# Designing a minibinder for surfactant protein B

The target is surfactant protein B from Strongyloidea.

Target sequence: MIDCCVVEVILNDVRGDFHYNFSHVTPNQLLAKLYYECDQNLAGPANEECHHIAKDNLMLIYTDLQAGKGAYFICQQLNLC

Starting binder sequence: QDAIPDIIPKYVKLLSSPNATPEEKKRLVRQMNVDVVRQAKQEARQRFQQRRRQQQQQQDYDEEQEELERELQRAAKAALRQAKAATEAALA

The two are predicted to dock like this:
């Protein structure tokens, strides 16, 4: 299980990449950015797990980001904290 | 708690073991990433406090919290990228 503090870093990068505004972001654009941040920051099995979490929970992450939720809140909803 | 230059070599040695199973490698990479992020944030908080004392400036509380969050994020990313490079070398 990948840990909350690591996923939080990924989510905060994604939030910054979209300038904290997700009103014009599609789920596919979000998934691509999540994969990119996983790839840039993690290697091996950690990156594989990062991709799985992003894909399996895409719509939960998307809905929370559009609602303005922060990275820690999202990690809690993913049961990573 | 060890500094990041001490954390990474400890895990690289374990990852390089010929007896490490794929599951053990997965657990070790996860543990290394957690340790470096936590340590990087701790060190960044200490550096932030030192800069505030040296600057002798009045800043709004909200502006200081935003600056701190950016510093923590930057430090964590740098630490993860160091760990990523070490993981790639060890698993090659």
């Amino acid at each position: 299980m990948i840990d909350c503090c690591v996923v939080e870093v990924i989510l905060n990068d994604v939030r910054g990449d979209f300038h904290y505004n997700f009103s014009h972001v599609t789920p596919n654009q979000l998934l691509a950015k999540l994969y990119y941040e996983c790839d840039q920051n993690l290697a091996g099995p950690a990156n594989e797990e990062c991709h799985h979490i992003a894909k399996d929970n895409l719509m939960l992450i998307y809905t929370d980001l559009q609602a303005g939720k922060g990275a820690y809140f999202i990690c809690q909803q993913l049961n990573l904290c | 708690q060890d500094a990041i230059p001490d954390i990474i070599p400890k895990y690289v040695k374990l990852l390089s073991s010929p007896n490490a199973t794929p599951e053990e490698k997965k657990r070790l990479v996860r543990q290394m990433n957690v340790d470096v992020v936590r340590q990087a944030k701790q060190e960044a908080r200490q550096r932030f406090q030192q800069r505030r004392r040296q600057q002798q400036q009045q800043q709004d509380y909200d502006e200081e919290q935003e600056e701190l969050e950016r510093e923590l994020q930057r430090a964590a990313k740098a630490a993860l990228r160091q760990a990523k490079a070490a993981t790639e070398a060890a698993l090659a």

Every structure and every shift in binding described here comes from prediction, not measurement.

## Mutant 1

Does Arg30Phe compromise the starting design's binding?

No, predicted binding is about the same. The change trades a positive charge for an aromatic ring in the binder's second helix, but neither version docks reliably enough to assign contacts. The starting design remains the baseline.

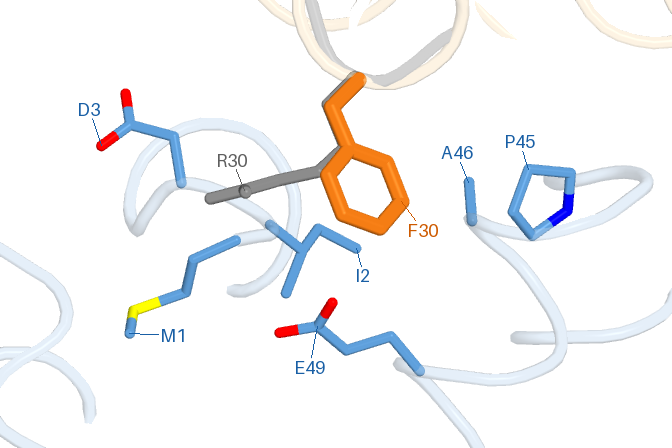
Arg30Phe with target Met1, Ile2, Pro45, Ala46 and Glu49, showing the old side chain in gray, the new one in orange and target residues in blue. The close-ups each come from a single predicted structure, whose polar contacts are dashed; the discussion ignores those that don't recur across predictions.

## Mutant 2

Does the Val37Tyr+Ala76Ile+Lys84Gln mutant retain, exceed or fall short of the baseline's binding?

It is predicted to fall short. The binder gains bulk in its second and third helices and loses a positive charge in the third. With no dependable placement before or after, contacts cannot explain the decline. The changes are dropped.

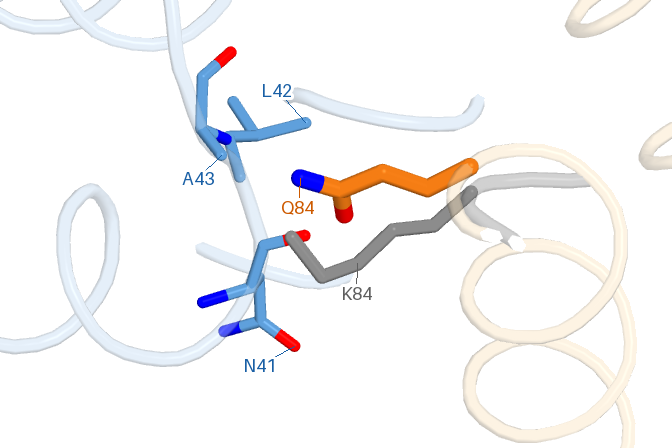
Lys84Gln with target Asn41, Leu42 and Ala43, the old binder superimposed on the new pose.

## Mutant 3

With Gln73Thr+Ala76Asn in the binder, does binding drop?

Yes, computed binding drops, and the baseline stays. Both changes put residues less inclined to form helices into the third helix. That may contribute, but there is still no trustworthy interface to inspect.

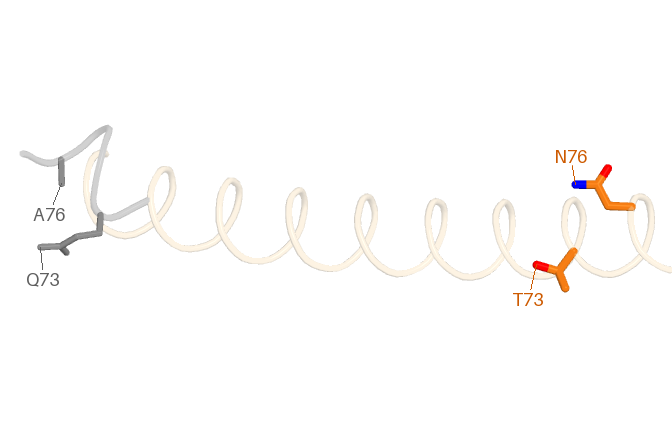
Gln73Thr+Ala76Asn, the old binder superimposed on the new pose, with no target residue near enough to draw.

## Mutant 4

How does Lys41Arg+Gln73Arg affect this binder compared with the baseline?

The mutant is expected to underperform and is set aside. Arginine preserves a positive charge in the second helix and adds one in the third. Docking remains uncertain, leaving the cause open.

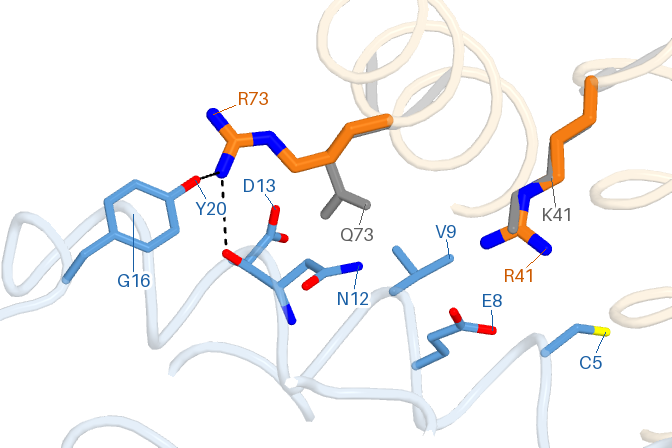
Lys41Arg+Gln73Arg with target residues including Cys5, Glu8, Val9, Asn12 and Asp13.

## Mutant 5

Does Arg30Phe+Arg38Lys+Gln59Leu favour or disfavour binding?

It strongly favours predicted binding, and this mutant becomes the baseline. The binder now has a well-defined placement. Its Phe30 nestles against target Met1, Ile2, Pro45, Ala46 and Glu49, a mostly nonpolar patch suited to an aromatic ring. Further along the second helix, Lys38 rests on target Cys5, while Leu59, in a binder loop, makes no lasting contact.

Arg30Phe alone makes little difference in mutant 1, so the gain appears to need at least one of its companions. The contacts do not reveal why.

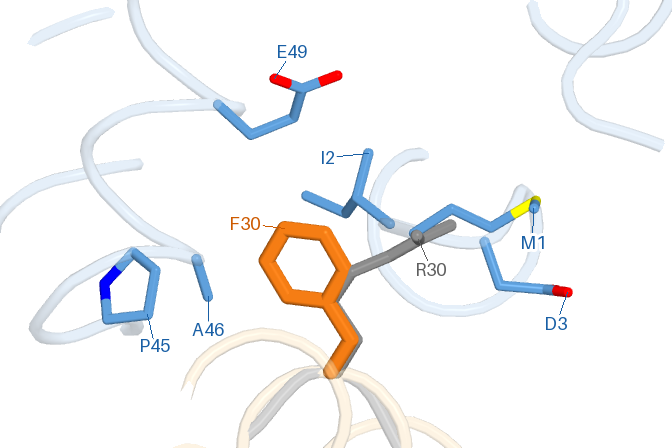
Arg30Phe with target Met1, Ile2, Asp3, Pro45, Ala46 and Glu49.

## Mutant 6

Does Lys77Met+Arg81Asn make this a better or a worse binder?

A far worse one, by prediction. In the baseline's third helix, Lys77 forms a salt bridge with target Asp13, and Arg81 hydrogen-bonds to target Asn41. Methionine cannot supply the charge, and asparagine has much less reach than arginine. Either change could explain why the mutant no longer docks convincingly, and neither is kept.

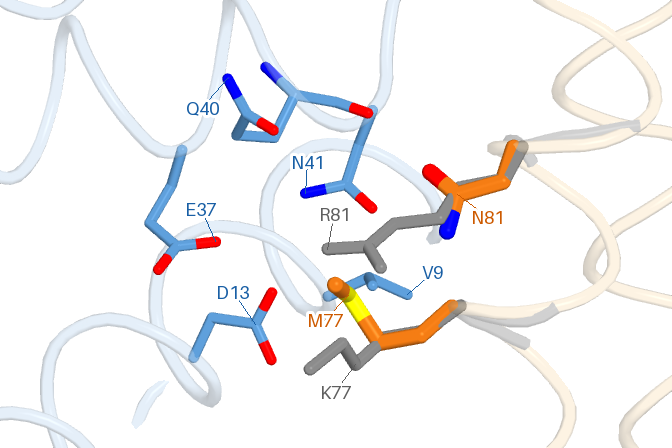
Lys77Met+Arg81Asn overlaid on the baseline's pose, with target residues including Asp13 and Asn41.

## Mutant 7

Does Lys84Glu compromise binding?

Yes, modelled binding is severely compromised. Lys84, in the binder's third helix, hydrogen-bonds to the backbone of target Asp39 and Leu42 and lies along target residues Gln40 to Ala43. Glutamate cannot donate hydrogen bonds to backbone carbonyls, and their oxygens probably repel its charge. This one change leaves the binder without a reliable placement, so lysine stays.

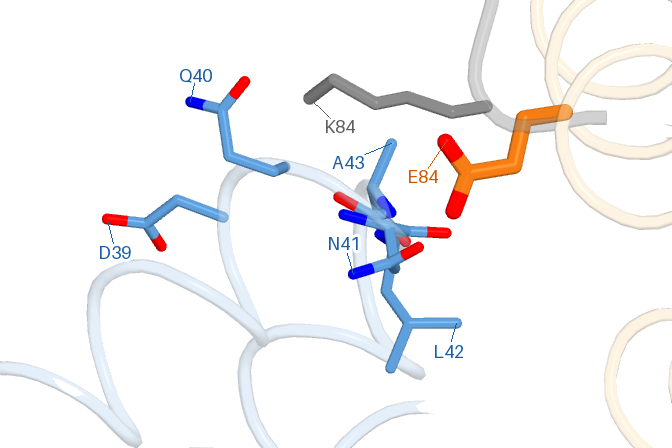
Lys84Glu with target Asp39, Gln40, Asn41, Leu42 and Ala43.

## Mutant 8

Does the Leu80Ile mutant retain, exceed or fall short of the baseline's binding?

It falls short in the prediction. Leu80, in the binder's third helix, touches target Val6, Val9, Asn41 and Leu42, whereas isoleucine reaches only Val9 and Asn41. Binder Val37 replaces Ala76 against target Val9, and binder Arg81 gains packing against target Asn41, evidently without compensating. The two side chains are equal in size, so shape seems to matter here. Leucine is kept.

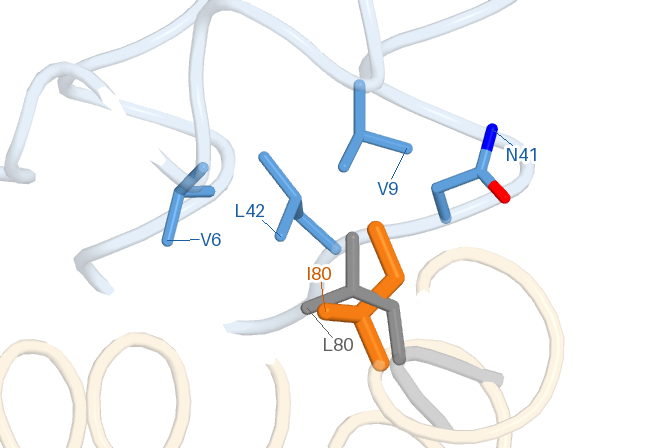
Leu80Ile with target Val6, Val9, Asn41 and Leu42.

## Mutant 9

Does binding drop with Val34Ile+Leu80Asn?

Yes, predicted binding drops steeply, and the pair is discarded. Binder Val34, in the second helix, sits against target Asp3 and Cys5, where isoleucine may crowd. Asparagine shortens binder position 80 and makes it polar beside target Val6, Val9 and Leu42. The mutant has no clear docking arrangement, and the two effects cannot be separated.

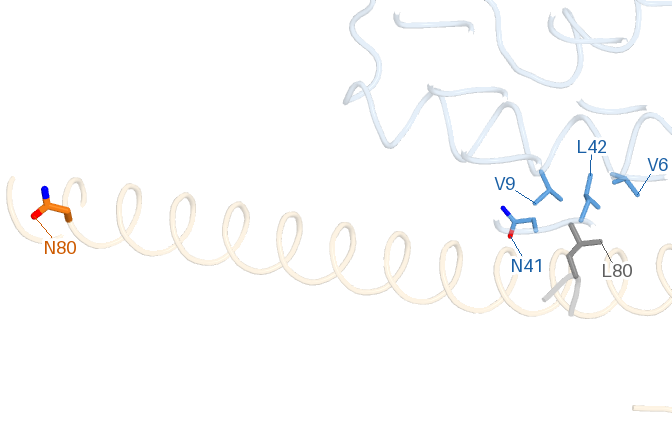
Leu80Asn overlaid on the baseline's pose, with target Val6, Val9, Asn41 and Leu42.

## Mutant 10

How does Lys13Arg+Lys38Leu affect this binder relative to the baseline?

The mutant is predicted to outperform the baseline and replaces it. Binder position 13, in the first helix, has no consistent target contact with either side chain. Binder Leu38 leans on target Cys5 just as lysine does. Leucine plausibly suits that nonpolar partner better, although the paired changes share the credit.

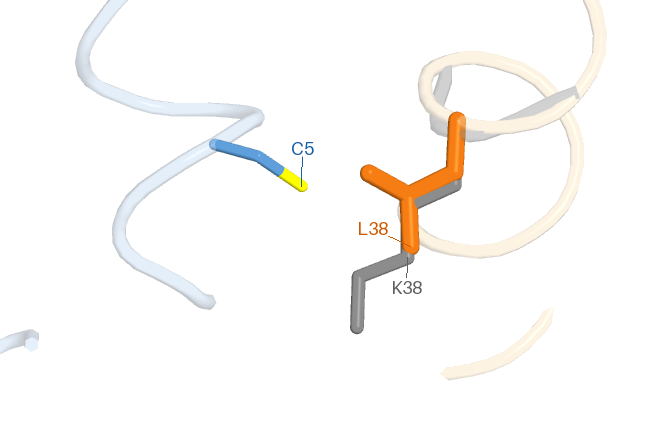
Lys38Leu with target Cys5.

## Mutant 11

Does Val34Gly favour or disfavour binding?

It favours computed binding and is carried forward. Valine presses on target Asp3 and Cys5, while glycine only grazes these and target Val6. Binder Ala76 also loses its contact with target Val9. Reduced contact does not itself explain a gain, and glycine usually destabilises helices. One possibility is that branched valine fits awkwardly here and removing it relieves strain.

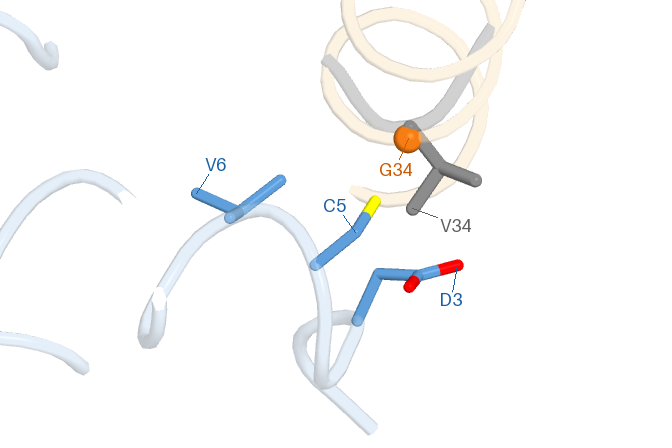
Val34Gly with target Asp3, Cys5 and Val6.

## Mutant 12

Is the binder better or worse with Phe30Gln+Leu38Tyr+Leu80Phe?

It is predicted to be much worse, so the baseline stands. Polar glutamine replaces the ring that covers the patch around target Ile2 and Pro45. Bulky aromatics replace the leucine on target Cys5 and the one among target Val6, Val9 and Leu42. Docking becomes uncertain, and any of the three changes could be responsible.

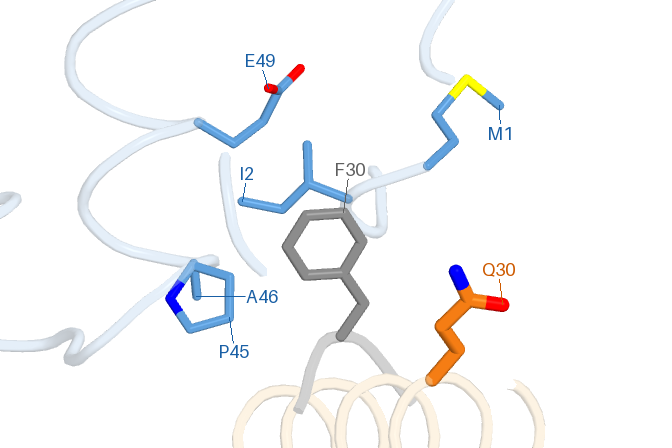
Phe30Gln overlaid on the baseline's pose, with target Met1, Ile2, Pro45, Ala46 and Glu49.

## Mutant 13

Does Lys26Ile+Phe30Glu compromise binding?

Yes, predicted binding suffers greatly. Binder position 26, in the second helix, touches target Pro45 either way. Binder Glu30 keeps target Met1 and Ile2, loses Pro45 and Ala46, and brings its negative charge near target Glu49. Elsewhere, binder Leu38 leaves target Cys5 and binder Leu80 leaves target Leu42, while binder Val37 meets target Val9. Repulsion and lost nonpolar packing are likely causes. Neither change is kept.

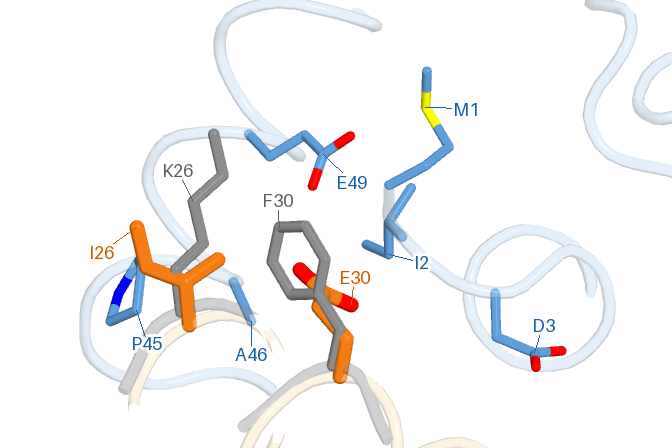
Lys26Ile+Phe30Glu with target Met1, Ile2, Pro45, Ala46 and Glu49.

## Mutant 14

Does Gln58Gly+Gln73Asn+Glu88Arg retain, exceed or fall short of the baseline's binding?

It retains it in the model, and the baseline is unchanged. Binder loop position 58 has no persistent target contact. The shorter Asn73 keeps a hydrogen bond to target Asp13 but gives up both packing and a backbone hydrogen bond with target Val9. Binder position 88 touches target Ala43 with either charge, and binder Lys84 shifts one backbone hydrogen bond from target Leu42 to Gln40. The three altered sites appear fairly tolerant.

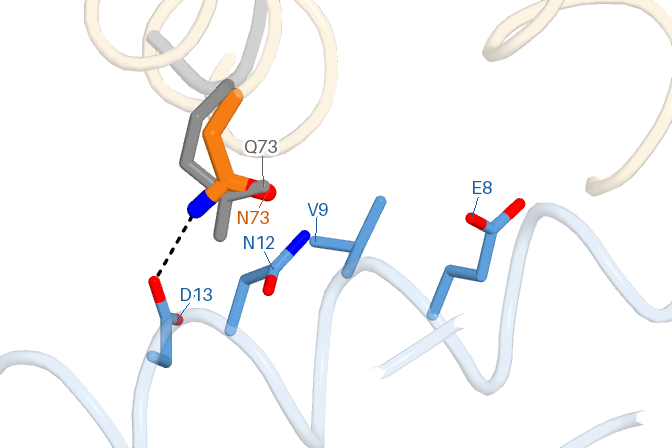
Gln73Asn with target Glu8, Val9, Asn12 and Asp13.

## Mutant 15

Does binding drop with Asp2Ser+Lys41Phe?

No, predicted binding climbs, making this the baseline. Binder position 2, in a loop, makes no regular target contact before or after. In the second helix, Lys41 brushes target Glu8, whereas Phe41 brushes target Cys5 and Val9. Binder Ala76 also regains target Val9. Extra nonpolar coverage may help, but the ring's contacts are light and neither change is tested alone.

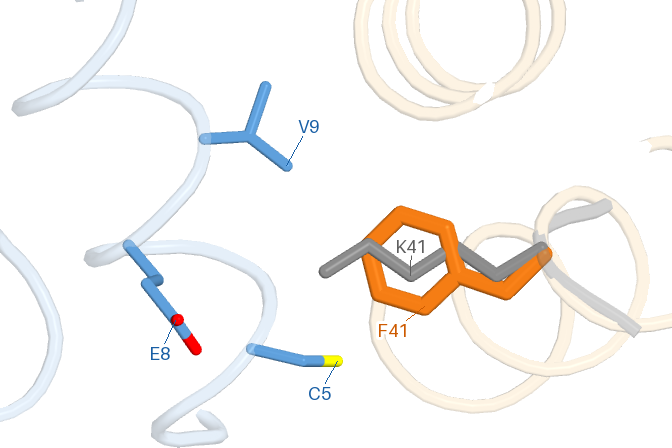
Lys41Phe with target Cys5, Glu8 and Val9.

## Mutant 16

How does Leu38Ile+Lys84Arg compare with the baseline?

It is expected to match it and is not adopted. Binder Ile38 still rests on target Cys5. Binder Arg84 keeps the backbone hydrogen bond to target Asp39 and the packing along Gln40 to Ala43, although target Leu42 loses both its hydrogen bond and its contact with binder Leu80. Preserving an aliphatic side chain at one site and a long, positive one at the other seems sufficient.

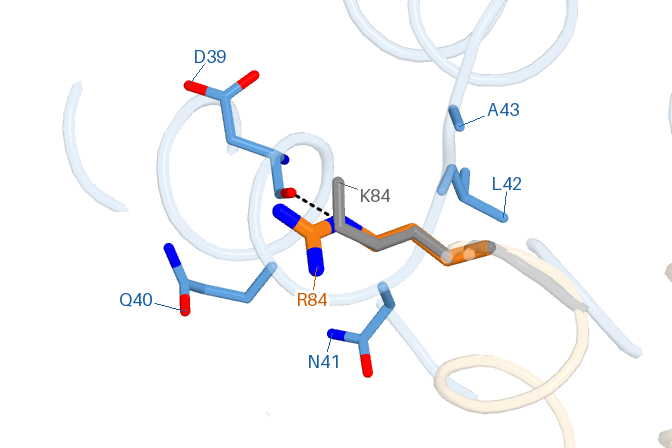
Lys84Arg with target Asp39, Gln40, Asn41, Leu42 and Ala43.

## Mutant 17

Does Val29Pro+Phe30Arg+Phe41Ile favour or disfavour binding?

It heavily disfavours modelled binding and is discarded. Binder Val29 only skims target Ala43, Pro45 and Ala46, but proline can distort the second helix. Arginine returns a charge to the mostly nonpolar patch that binder Phe30 covers, and isoleucine removes the ring near target Cys5 and Val9. No credible placement survives, and the blame cannot be apportioned.

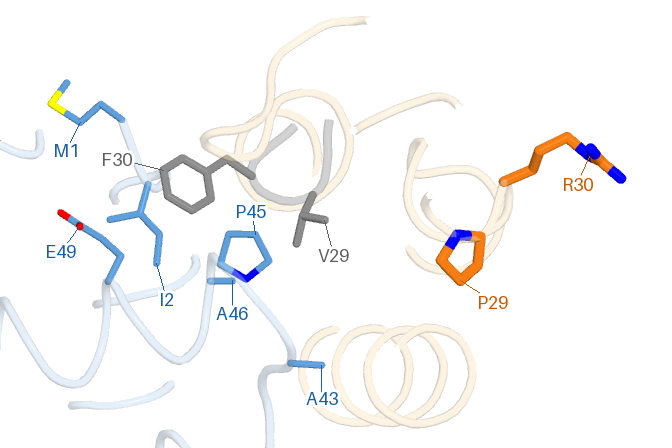
Val29Pro+Phe30Arg overlaid on the baseline's pose, with target Met1, Ile2, Ala43, Pro45, Ala46 and Glu49.

## Mutant 18

Does Gly34Lys+Gln73Leu give a better or a worse binder?

Neither; predicted binding stays comparable. Binder Lys34 gains a salt bridge to target Asp3. Binder Leu73 forfeits glutamine's hydrogen bonds to target Val9 and Asp13, but lies against both and against target Asn12. Gains and losses may cancel, or both changes may be nearly neutral. The baseline stays.

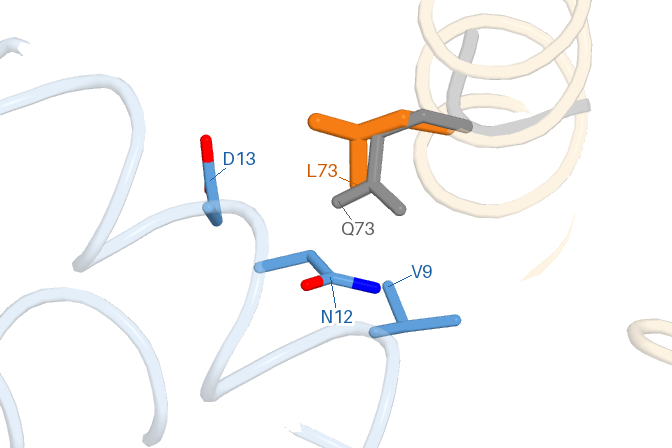
Gln73Leu with target Val9, Asn12 and Asp13.

## Mutant 19

Does Leu80Phe+Glu88Ile compromise binding?

Yes, computed binding falls sharply, docking becomes unreliable, and the pair is rejected. Phenylalanine may be too large for the space binder Leu80 fills among target Val6, Val9, Asn41 and Leu42, which would also fit mutant 12. It is never tested alone, however, and the branched isoleucine replacing binder Glu88 beside target Ala43 may contribute.

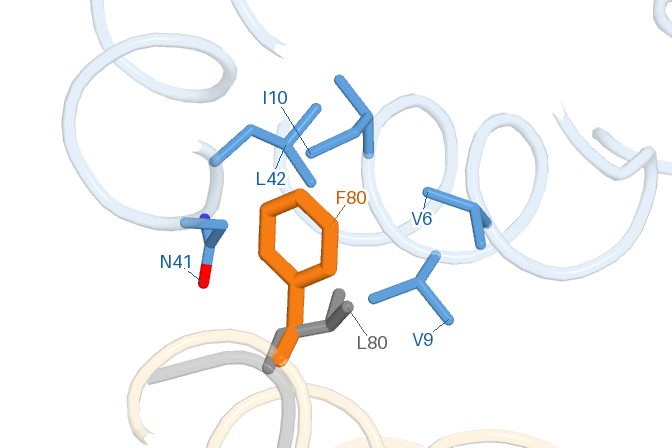
Leu80Phe overlaid on the baseline's pose, with target Val6, Val9, Ile10, Asn41 and Leu42.

## What this target wants

The best design is mutant 15, predicted to bind far better than the start and with a confidently modelled interface. Relative to the start, it carries Asp2Ser+Lys13Arg+Arg30Phe+Val34Gly+Arg38Leu+Lys41Phe+Gln59Leu.

Final binder sequence: QSAIPDIIPKYVRLLSSPNATPEEKKRLVFQMNGDVVLQAFQEARQRFQQRRRQQQQQLDYDEEQEELERELQRAAKAALRQAKAATEAALA

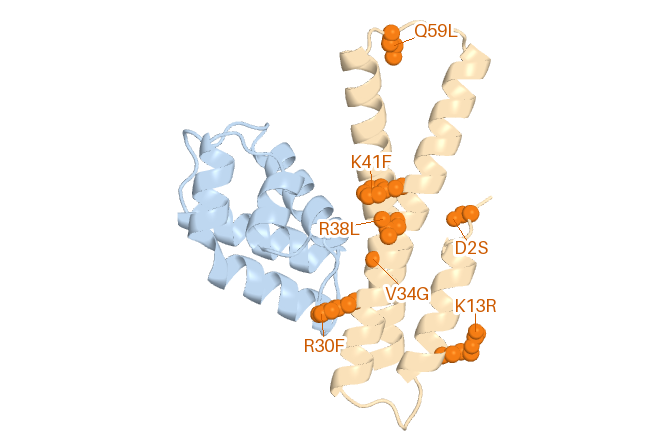
The final complex, with the target pale blue, the binder pale orange and side chains that differ from the start as orange spheres.

The predictions favour a binder that engages through its second and third helices, with two nonpolar anchors. Phe30 covers target Met1, Ile2, Pro45, Ala46 and Glu49, and Leu80 fits among target Val6, Val9, Asn41 and Leu42. They also favour long, positive side chains at binder position 84, where lysine or arginine reaches the backbone of target Asp39, and probably at 77, opposite target Asp13.

Around target Cys5, the preferred binder has leucine or isoleucine at 38, glycine rather than valine at 34, and perhaps phenylalanine at 41. Binder positions 73 and 88 accept some variation.

The clearest things to avoid, on these predictions, are a negative charge at binder position 84 and even the modest reshaping of Leu80 to isoleucine. Combined changes also argue against polar or charged residues at 30, polar or aromatic residues at 80, proline within the second helix, and removing Lys77 and Arg81 together.